Side-chain edits in a minibinder against C-factor

The starting design was a 64-residue minibinder modelled against C-factor from Sauria, with its first strand lying alongside a strand of the target. All structures and effects on binding described here were computed rather than measured, and may be mistaken.

Target sequence: MGLWVPGCSEVVAQRHLVPTHGRPYISNPSAITDAAKIVEGKLDGLGLNLLINNAAIYTPTASLATADAEDMISVYKTNTVGPMLMAQAFLPLLKKAAKESTEEGLSCSRAAIINISSIMGSIQKTPESFFKPVISYRCSKAALNMLTQCQALTYRAAGILCVALHPGWVKTDMGTQEAELTVDTSVRGLLSVLPILSEKHNGTLLNWKGQAIPW

Starting binder sequence: SPPQNNFINHLARPGEDLREKGAEMIQRDLDPEARVVFYEERPRFAWVVLRNPRGNKYIVIFSL

Modelled complex:
């Protein structure tokens, strides 16, 4: 079972929007600052080579007619603001890793931010899949794709690679043939893609095969 | 080259064994040789640290 599927696992997508455990840590600035201190304490005095922003929520609210303002805000906070805050908090550690590295150029083994995003956030590709409108999610992932480009342009001089990855779309309804790939195929693709990422992929949205997806 | 330090954030699901989930995430998806060396749970998050034989480290934080 893969951990990196788009919009989280089907079980996460079936979760109700109301958190059962309180507000998500991923979008709380003070909690993120505290996490960065704890992580730094575990790095043995070294920098951080790879930050993967995988935490995301996916809500099933399915149309503009039923779109909810609170849902849109909540999904945006987790899927876009959270990754922004995480990158902000860990930037000193990512810069440290880039300076410590013997590698030249951009790579995941030197210093990188990987934002787990989605093709559903591609403006160009949206008409092809709009039979599932999922407005809040699409808007949040489109914003995450834009954020990734901004990070790539800003952090390139520091030796930090920034890429958005679409791990694949898995239709979870039994008996449907719309799913592009299984969870296992998506996970193995991500594992294969990370080692090949370089300067030419900086600031792009890629699928699990390393192929570019238009914005 | 020096050991790699990797950090992954994730959203916890209710009822998951987070130590086991963190180990599964890393061992299946990033490094089959990594093993858990530390686990701590706090009110707002939990975290797992894994290391491989070459010294690479994987830190997983779960938002609770």
């Amino acid at each position: 079972m893969g951990l990196w599927v788009p919009g989280c696992s089907e079980v996460v997508a079936q979760r109700h929007l109301v958190p059962t455990h309180g507000r998500p840590y991923i979008s709380n600035p003070s909690a993120i600052t505290d996490a960065a201190k704890i992580v730094e304490g575990k790095l043995d005095g070294l920098g951080l080579n790879l930050l993967i922003n995988n935490a995301a929520i996916y809500t099933p609210t399915a149309s503009l007619a039923t779109a909810d303002a609170e849902d849109m805000i909540s999904v945006y906070k987790t899927n876009t603001v959270g990754p922004m805050l995480m990158a902000q908090a860990f930037l000193p550690l990512l810069k440290k890793a880039a300076k410590e590295s013997t590698e030249e150029g951009l790579s995941c083994s030197r210093a990188a931010i990987i934002n787990i995003s989605s093709i559903m956030g591609s403006i160009q590709k949206t008409p092809e899949s709009f039979f599932k409108p999922v407005i809040s999610y699409r808007c949040s992932k489109a914003a995450l794709n834009m954020l990734t480009q901004c990070q790539a342009l800003t952090y390139r001089a520091a030796g930090i690679l920034c890429v958005a990855l679409h791990p694949g779309w898995v239709k979870t309804d039994m008996g449907t043939q719309e799913a592009e790939l299984t969870v296992d195929t998506s996970v193995r693709g991500l594992l294969s893609v990370l080692p090949i990422l370089s300067e030419k992929h900086n600031g792009t949205l890629l699928n699990w095969k390393g192929q570019a997806i238009p914005w | 080259s020096p050991p790699q330090n990797n950090f992954i954030n994730h959203l916890a699901r209710p009822g998951e064994d987070l130590r086991e989930k963190g180990a599964e995430m890393i061992q299946r998806d990033l490094d089959p040789e990594a093993r858990v060396v530390f686990y701590e749970e706090r009110p707002r998050f939990a975290w797992v640290v894994l290391r491989n034989p070459r010294g690479n480290k994987y830190i997983v934080i779960f938002s609770l």

Binder Asn5, Phe7 and Asn9 made backbone hydrogen bonds along the target stretch from Asn49 to Ala55. On one side of this pairing, the binder's helix met target Leu3, Trp4 and Val187. On the other, its remaining strands covered a helical surface bearing target Tyr25, Ile38, Val39 and Lys42.

1. The first mutant changed binder lysine 21 to glutamate. Our calculations indicated that this strongly disfavored complex formation, so the starting design was retained. Lys21, in the binder's helix, had rested against target Leu3, whereas the mutant could not be placed reliably on the target. The charge reversal may have been responsible, but the original contact does not explain so large an effect.

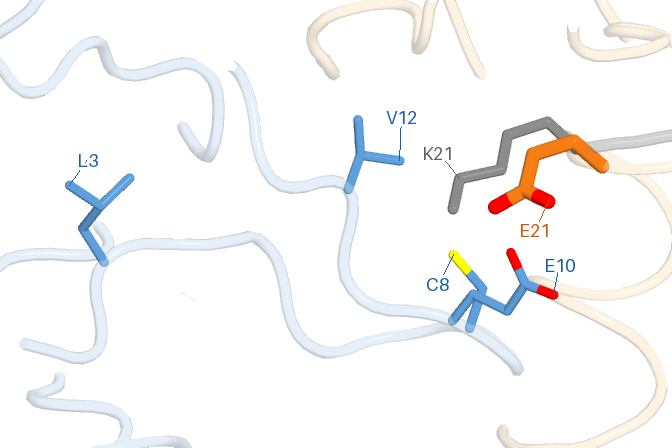
Binder lysine 21 to glutamate, with the old side chain in gray, the new one in orange, and target Leu3, Cys8, Glu10 and Val12 in blue. In every panel, a dashed line is a polar contact in that particular model; the description keeps to bonds found in a majority of the models.

2. Changing binder phenylalanine 7 to valine seemed to help predicted binding, and this mutant became the best design so far. Valine kept the first strand's backbone bonds to target Leu50 and Ile52 and still touched Leu48, Leu51 and Phe90, although it fell short of Val39 and Met86. Elsewhere, binder Phe45 gained contact with target Ala35, and binder Asn9 lost some hydrogen bonds. A compact, beta-branched residue favors strand geometry and may have fitted this hydrophobic site more easily than a ring.

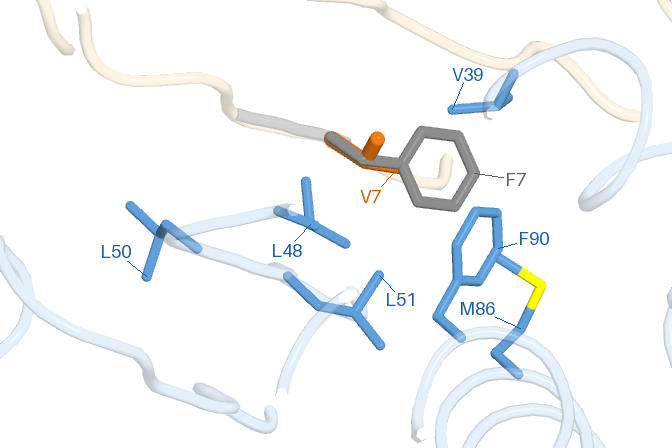
Binder phenylalanine 7 to valine, among target Val39, Leu48, Leu51, Met86 and Phe90.

3. With binder serine 63 changed to phenylalanine, the mutant was predicted to bind far less strongly than the best design so far, and was set aside. Ser63, on the fourth strand, had lain against target Tyr25 and Ile26. The mutant adopted a different pose, in which Phe63 only grazed target Asn54 and Ala55. Possibly this version of the interface could not accommodate the ring in the original orientation.

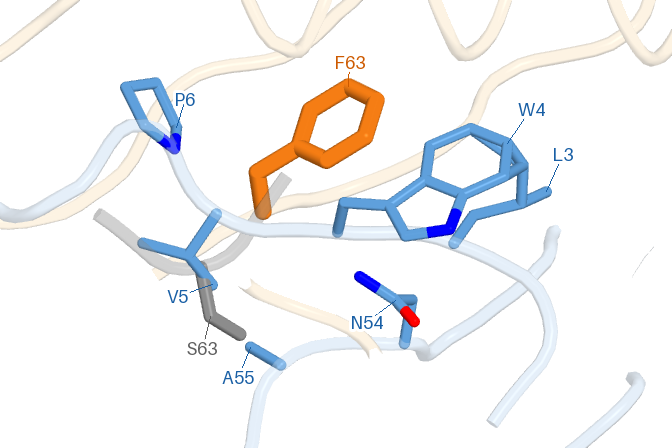
Binder serine 63 to phenylalanine, with the old binder superimposed on the new pose, near target Trp4, Asn54 and Ala55.

4. Our calculations indicated that changing binder phenylalanine 38 to valine was roughly neutral toward complex formation, and the edit was not kept. Phe38, on the second strand, had leaned on target Lys42, while valine found no lasting partner. Binder Ile8, Met25 and Asp29 also lost interactions with target Trp4, and binder Asn9 gained some with target Asn53 and Asn54. The ring's contact with the lysine appeared dispensable.

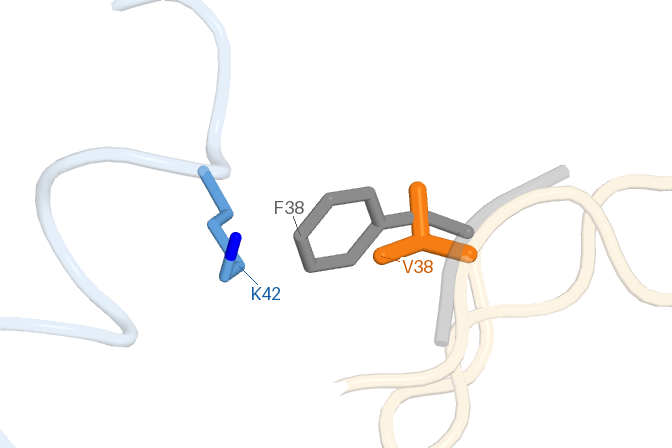
Binder phenylalanine 38 to valine, beside target Lys42.

5. The change of binder valine 7 to tyrosine seemed to hurt predicted binding badly, so valine stayed. Val7 had nestled among target Leu48, Leu51 and Phe90, but with tyrosine no dependable arrangement of the complex emerged. Phenylalanine had already fared worse than valine here. Tyrosine would bring back that rigid bulk and add a hydroxyl, probably costly to bury among hydrophobic side chains.

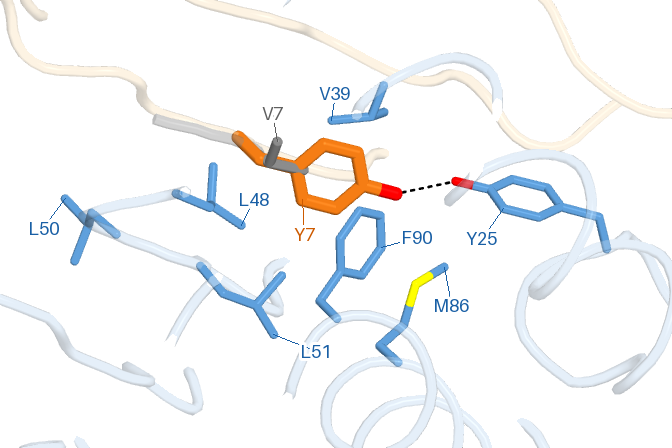
Binder valine 7 to tyrosine, with target Tyr25, Val39, Leu48, Leu51 and Phe90.

6. The mutant taking binder aspartate 29 to asparagine was expected to bind about as strongly as the best design so far, which remained in place. At this helix position, asparagine preserved the packing against target Trp4 and Val187 but gave up the hydrogen bond to Trp4. Binder Ile8 and Leu30 also lost touch with that tryptophan. Neither the negative charge nor its hydrogen bond appeared to offer much net benefit.

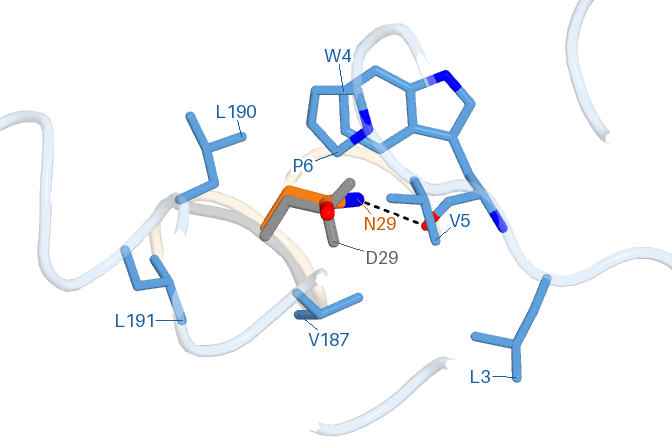
Binder aspartate 29 to asparagine, near target Leu3, Trp4, Val187 and Leu191.

7. This mutant combined two binder edits, asparagine 6 to isoleucine and aspartate 29 to valine. Our calculations indicated that the pair favored complex formation, and both were carried forward. Ile6, in the first strand, lay against target Leu50 as asparagine had. Val29 stayed on target Trp4, without the hydrogen bond or the contact with Val187. Each edit put a nonpolar side chain against a hydrophobic surface, a plausible source of the gain, but neither can be credited alone.

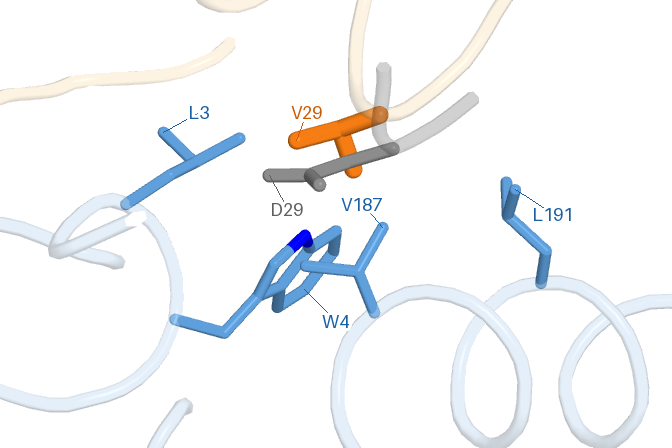
Binder aspartate 29 to valine, with target Leu3, Trp4, Val187 and Leu191.

8. Changing binder leucine 30 to phenylalanine seemed to do little for predicted binding, and leucine was retained. From the helix, Leu30 had only brushed target Trp4, Leu191 and Leu194, whereas phenylalanine reached target Ile52. There was apparently room for a larger hydrophobic side chain, but no clear reward for supplying one.

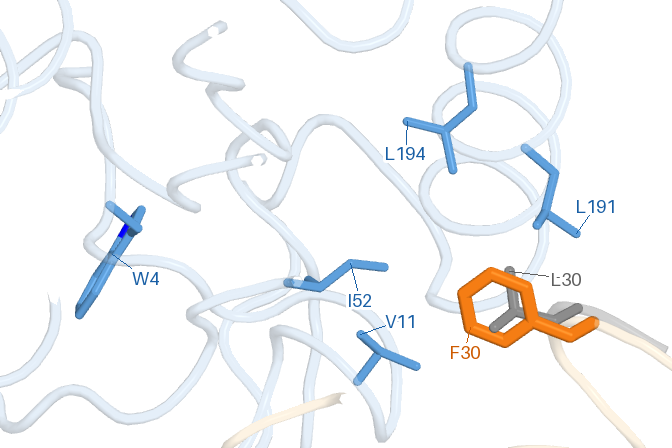
Binder leucine 30 to phenylalanine, among target Trp4, Ile52, Leu191 and Leu194.

9. A mutant with binder valine 7 to methionine and arginine 13 to lysine was computed to bind about as well as the best design so far, and neither edit was adopted. Methionine reproduced valine's backbone pairing and its contacts with target Leu48, Leu51 and Phe90, although binder Ile61 lost contact with that phenylalanine. Binder position 13, in a loop, had no steady partner with either residue. Unless the edits offset each other, position 7 tolerated a flexible nonpolar chain, so beta branching was probably not essential.

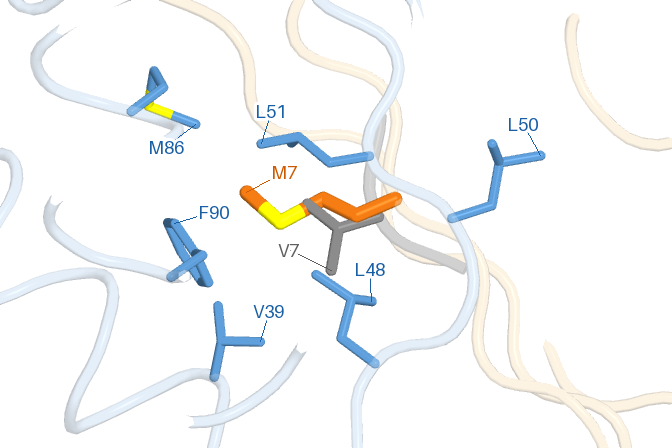
Binder valine 7 to methionine, among target Leu48, Leu50, Leu51 and Phe90.

10. Our calculations indicated that changing binder valine 29 to tyrosine favored complex formation, making this the best design so far. Valine had touched target Trp4. Tyrosine instead lay along the target helix carrying Asp184, Val187 and Arg188, and hydrogen-bonded to Asp184. A broad ring with a polar tip plausibly suited that mixture of nonpolar and charged groups. Binder Phe45 also gained contact with target Ile32, and binder Trp47 bonded to the backbone of target Ala35. The improvement came despite binder Arg28 approaching the similarly charged target Arg188.

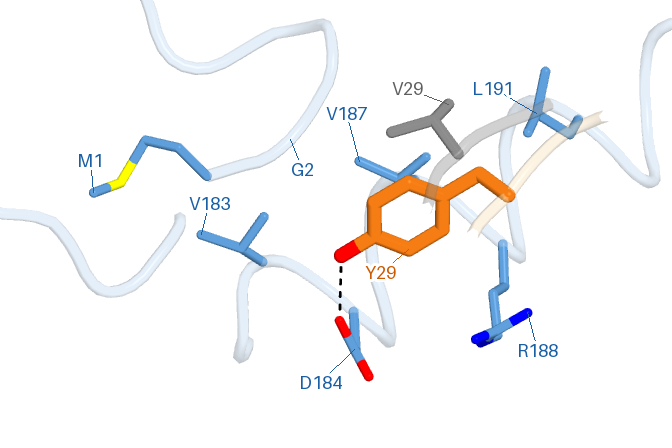
Binder valine 29 to tyrosine, beside target Val183, Asp184, Val187 and Arg188.

11. The change of binder serine 63 to phenylalanine, now made alongside Ile6 and Tyr29, seemed to leave predicted binding about the same and was not kept. Serine had touched target Ile26, while the ring also reached Tyr25, Ile32 and Met86. However, binder Phe45 lost its contacts with target Ala31 and Ile32, so the two rings may have competed for one patch. The same edit had been very damaging in mutant 3, suggesting that its effect depended on the rest of the binder.

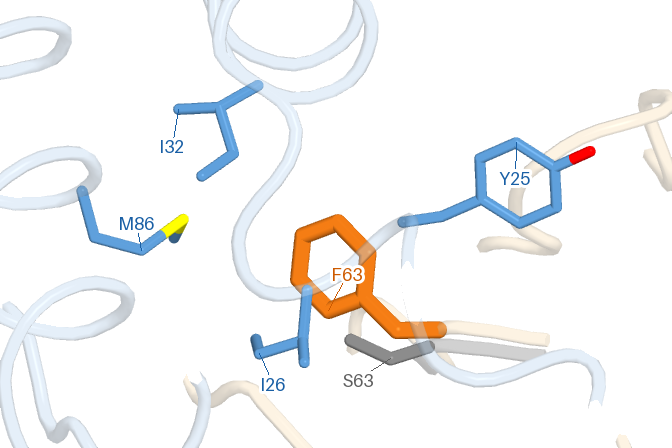
Binder serine 63 to phenylalanine, with target Tyr25, Ile26, Ile32 and Met86.

12. With binder lysine 57 changed to glutamate, the mutant was predicted to bind less strongly than the best design so far, and lysine stayed. From the fourth strand, Lys57 had formed a salt bridge with target Asp44 and a hydrogen bond to the backbone of target Lys42. Glutamate made neither and merely skimmed target Lys42 and Leu43, while binder Gln4 and Trp47 lost hydrogen bonds too. The likely explanation is that a carboxylate repels aspartate and cannot donate to a backbone carbonyl.

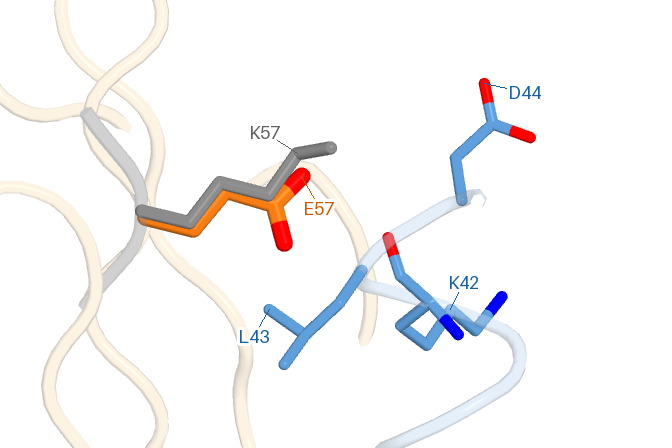
Binder lysine 57 to glutamate, near target Lys42, Leu43 and Asp44.

13. Our calculations indicated that changing binder asparagine 5 to tryptophan greatly disfavored complex formation, and the edit was dropped. Asn5, in the first strand, had touched target Leu43 and Leu48 while its side chain bonded to the backbone of Gly47. Tryptophan kept the strand pairing and added contacts with target Lys42 and Leu46, but lost the Gly47 bond. Binder Gln4, Arg42 and Phe45 also lost interactions, although Asn9 gained some. A small polar side chain probably fitted this target loop in a way that extra bulk could not replace.

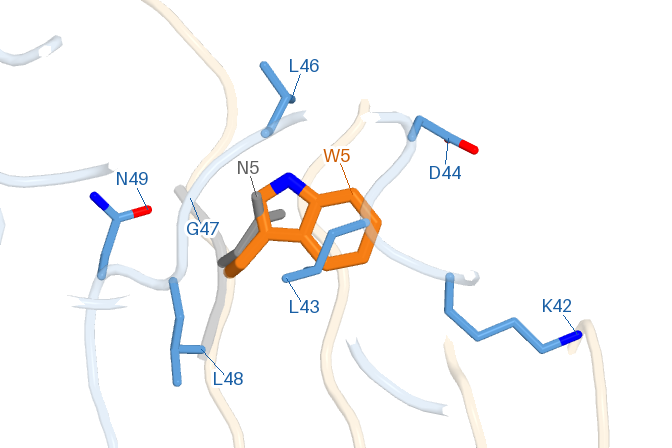
Binder asparagine 5 to tryptophan, beside target Lys42, Leu43, Leu46, Gly47 and Leu48.

14. Changing binder isoleucine 59 to valine seemed to make no real difference to modelled binding, so isoleucine remained. Both side chains reached target Val39 from the fourth strand. Nearby, binder Arg51 gained a salt bridge with target Asp44, while binder Lys57 exchanged its bond to target Lys42 for contact with Leu43. The extra carbon of isoleucine appeared to matter little.

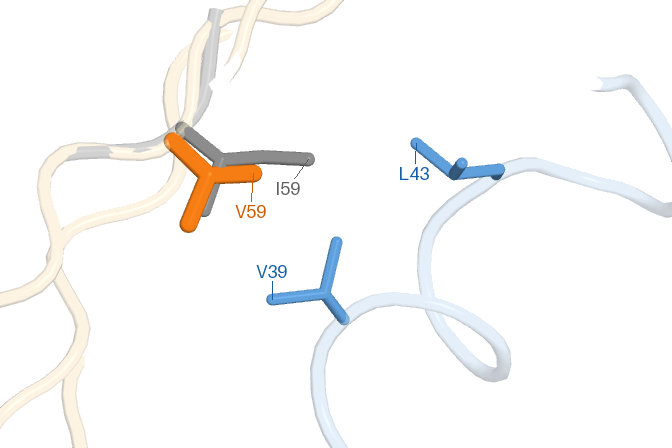
Binder isoleucine 59 to valine, with target Val39 and Leu43.

15. The mutant taking binder asparagine 9 to serine was expected to bind about as strongly as the best design so far, and was not carried forward. Serine lost the contact with target Met86 but maintained the backbone hydrogen bonds to Ile52, Asn54 and Ala55. This end of the binder's first strand therefore seemed to work chiefly through its main chain.

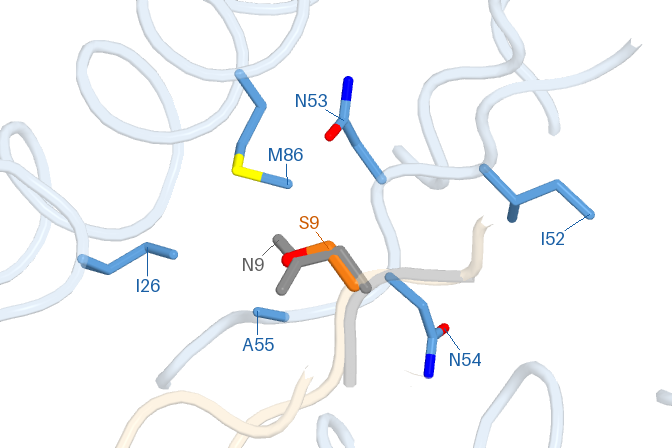
Binder asparagine 9 to serine, alongside target Ile52, Asn53, Asn54, Ala55 and Met86.

16. Our calculations indicated that changing binder tyrosine 29 to glutamine disfavored complex formation, so tyrosine was retained. Glutamine still touched target Val187, but met Leu3 and Trp4 in place of Asp184 and Arg188, and the hydrogen bond to Asp184 disappeared. Binder Arg28 no longer sat close to target Arg188, yet any relief from repulsion was evidently insufficient. This supported a role for tyrosine's ring and hydroxyl, without separating their contributions.

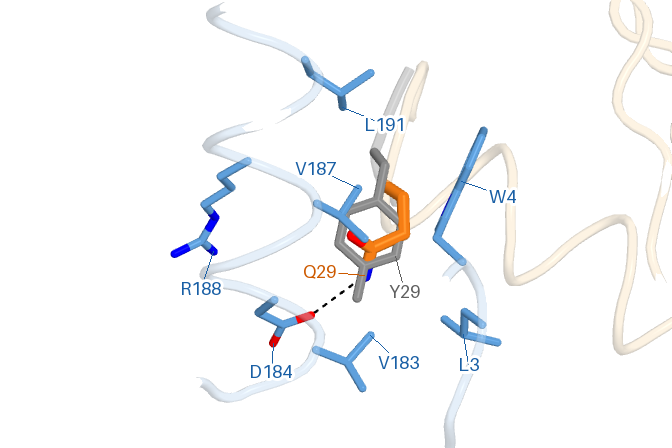
Binder tyrosine 29 to glutamine, with target Leu3, Trp4, Asp184, Val187 and Arg188.

17. Changing binder glutamine 4 to threonine together with lysine 21 to tyrosine seemed to have little effect on predicted binding, and neither edit was kept. In the first strand, Thr4 held on to target Asn49 but lost Ser109. In the helix, where Lys21 by now had no persistent contact, tyrosine lay against target Gly2 and Leu3 and bonded to the backbone of Leu3 and Val5. Contacts also shifted around binder Phe45 and Trp47. Gains and losses may have cancelled, or both edits may have been unimportant.

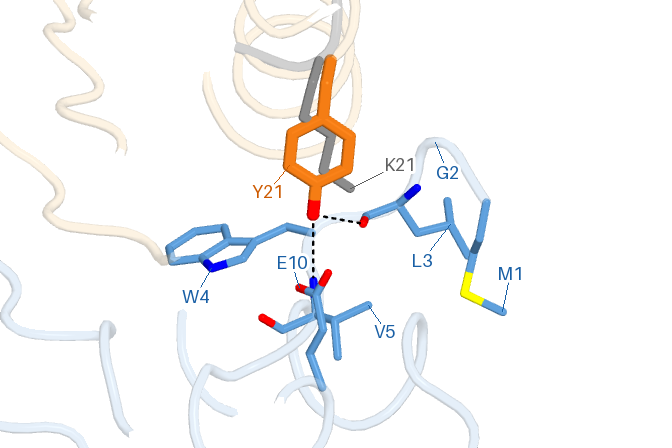
Binder lysine 21 to tyrosine, near target Gly2, Leu3, Trp4 and Val5.

18. With binder phenylalanine 38 changed to aspartate, computed binding was about as strong as for the best design so far, which was left unchanged. Aspartate replaced the ring's packing against target Lys42 with a salt bridge. Binder Phe45 traded target Ile32 for Asp34 and Ile38, and binder Trp47 lost its bond to target Ala35. Salt bridges often repay little more than the cost of removing water from their charges, which would fit the similar results for phenylalanine, valine and aspartate here.

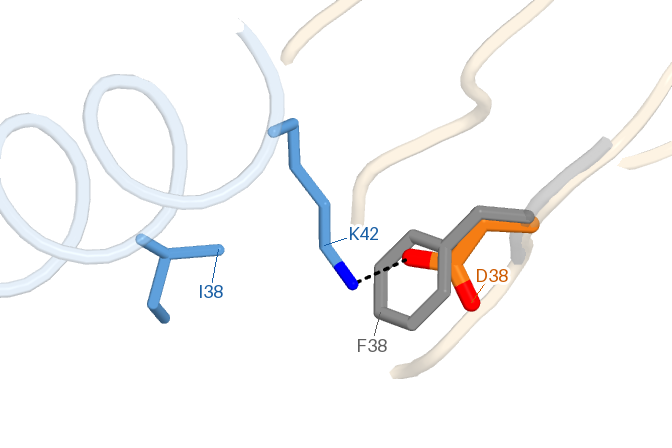
Binder phenylalanine 38 to aspartate, beside target Ile38 and Lys42.

The best design overall was mutant 10, which was predicted to bind far better than the start and had a confidently modelled interface. Its net edits were asparagine 6 to isoleucine, phenylalanine 7 to valine and aspartate 29 to tyrosine, the last by way of valine.

Final binder sequence: SPPQNIVINHLARPGEDLREKGAEMIQRYLDPEARVVFYEERPRFAWVVLRNPRGNKYIVIFSL

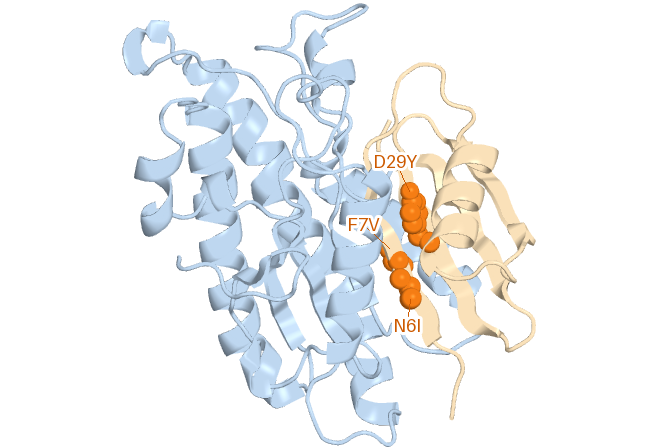
The whole final complex, with the target in pale blue, the binder in pale orange and the side chains that differ from the start as orange spheres.

For this target, the predictions favored a binder whose first strand paired, through the backbone of positions 5, 7 and 9, with target Asn49 to Ala55. Binder position 5 preferred asparagine, able to bond to target Gly47, over bulky tryptophan. Position 7 favored a nonpolar, nonaromatic side chain against target Leu48, Leu51 and Phe90, with valine suitable and methionine apparently tolerated. Isoleucine at binder position 6 was compatible with target Leu50, although its own contribution was never isolated.

On either side of that strand, the predictions favored binder Tyr29 reaching target Asp184, Val187 and Arg188, and a positive Lys57 facing target Asp44. Binder positions 9, 30, 38 and 59 accepted the substitutions tried without clear gain. The changes to avoid were an aromatic ring at binder position 7, tryptophan at 5, glutamate at 21 or 57, and glutamine in place of Tyr29. Phenylalanine at 63 was neutral at best and, like several other edits, showed that added contacts did not necessarily improve predicted binding.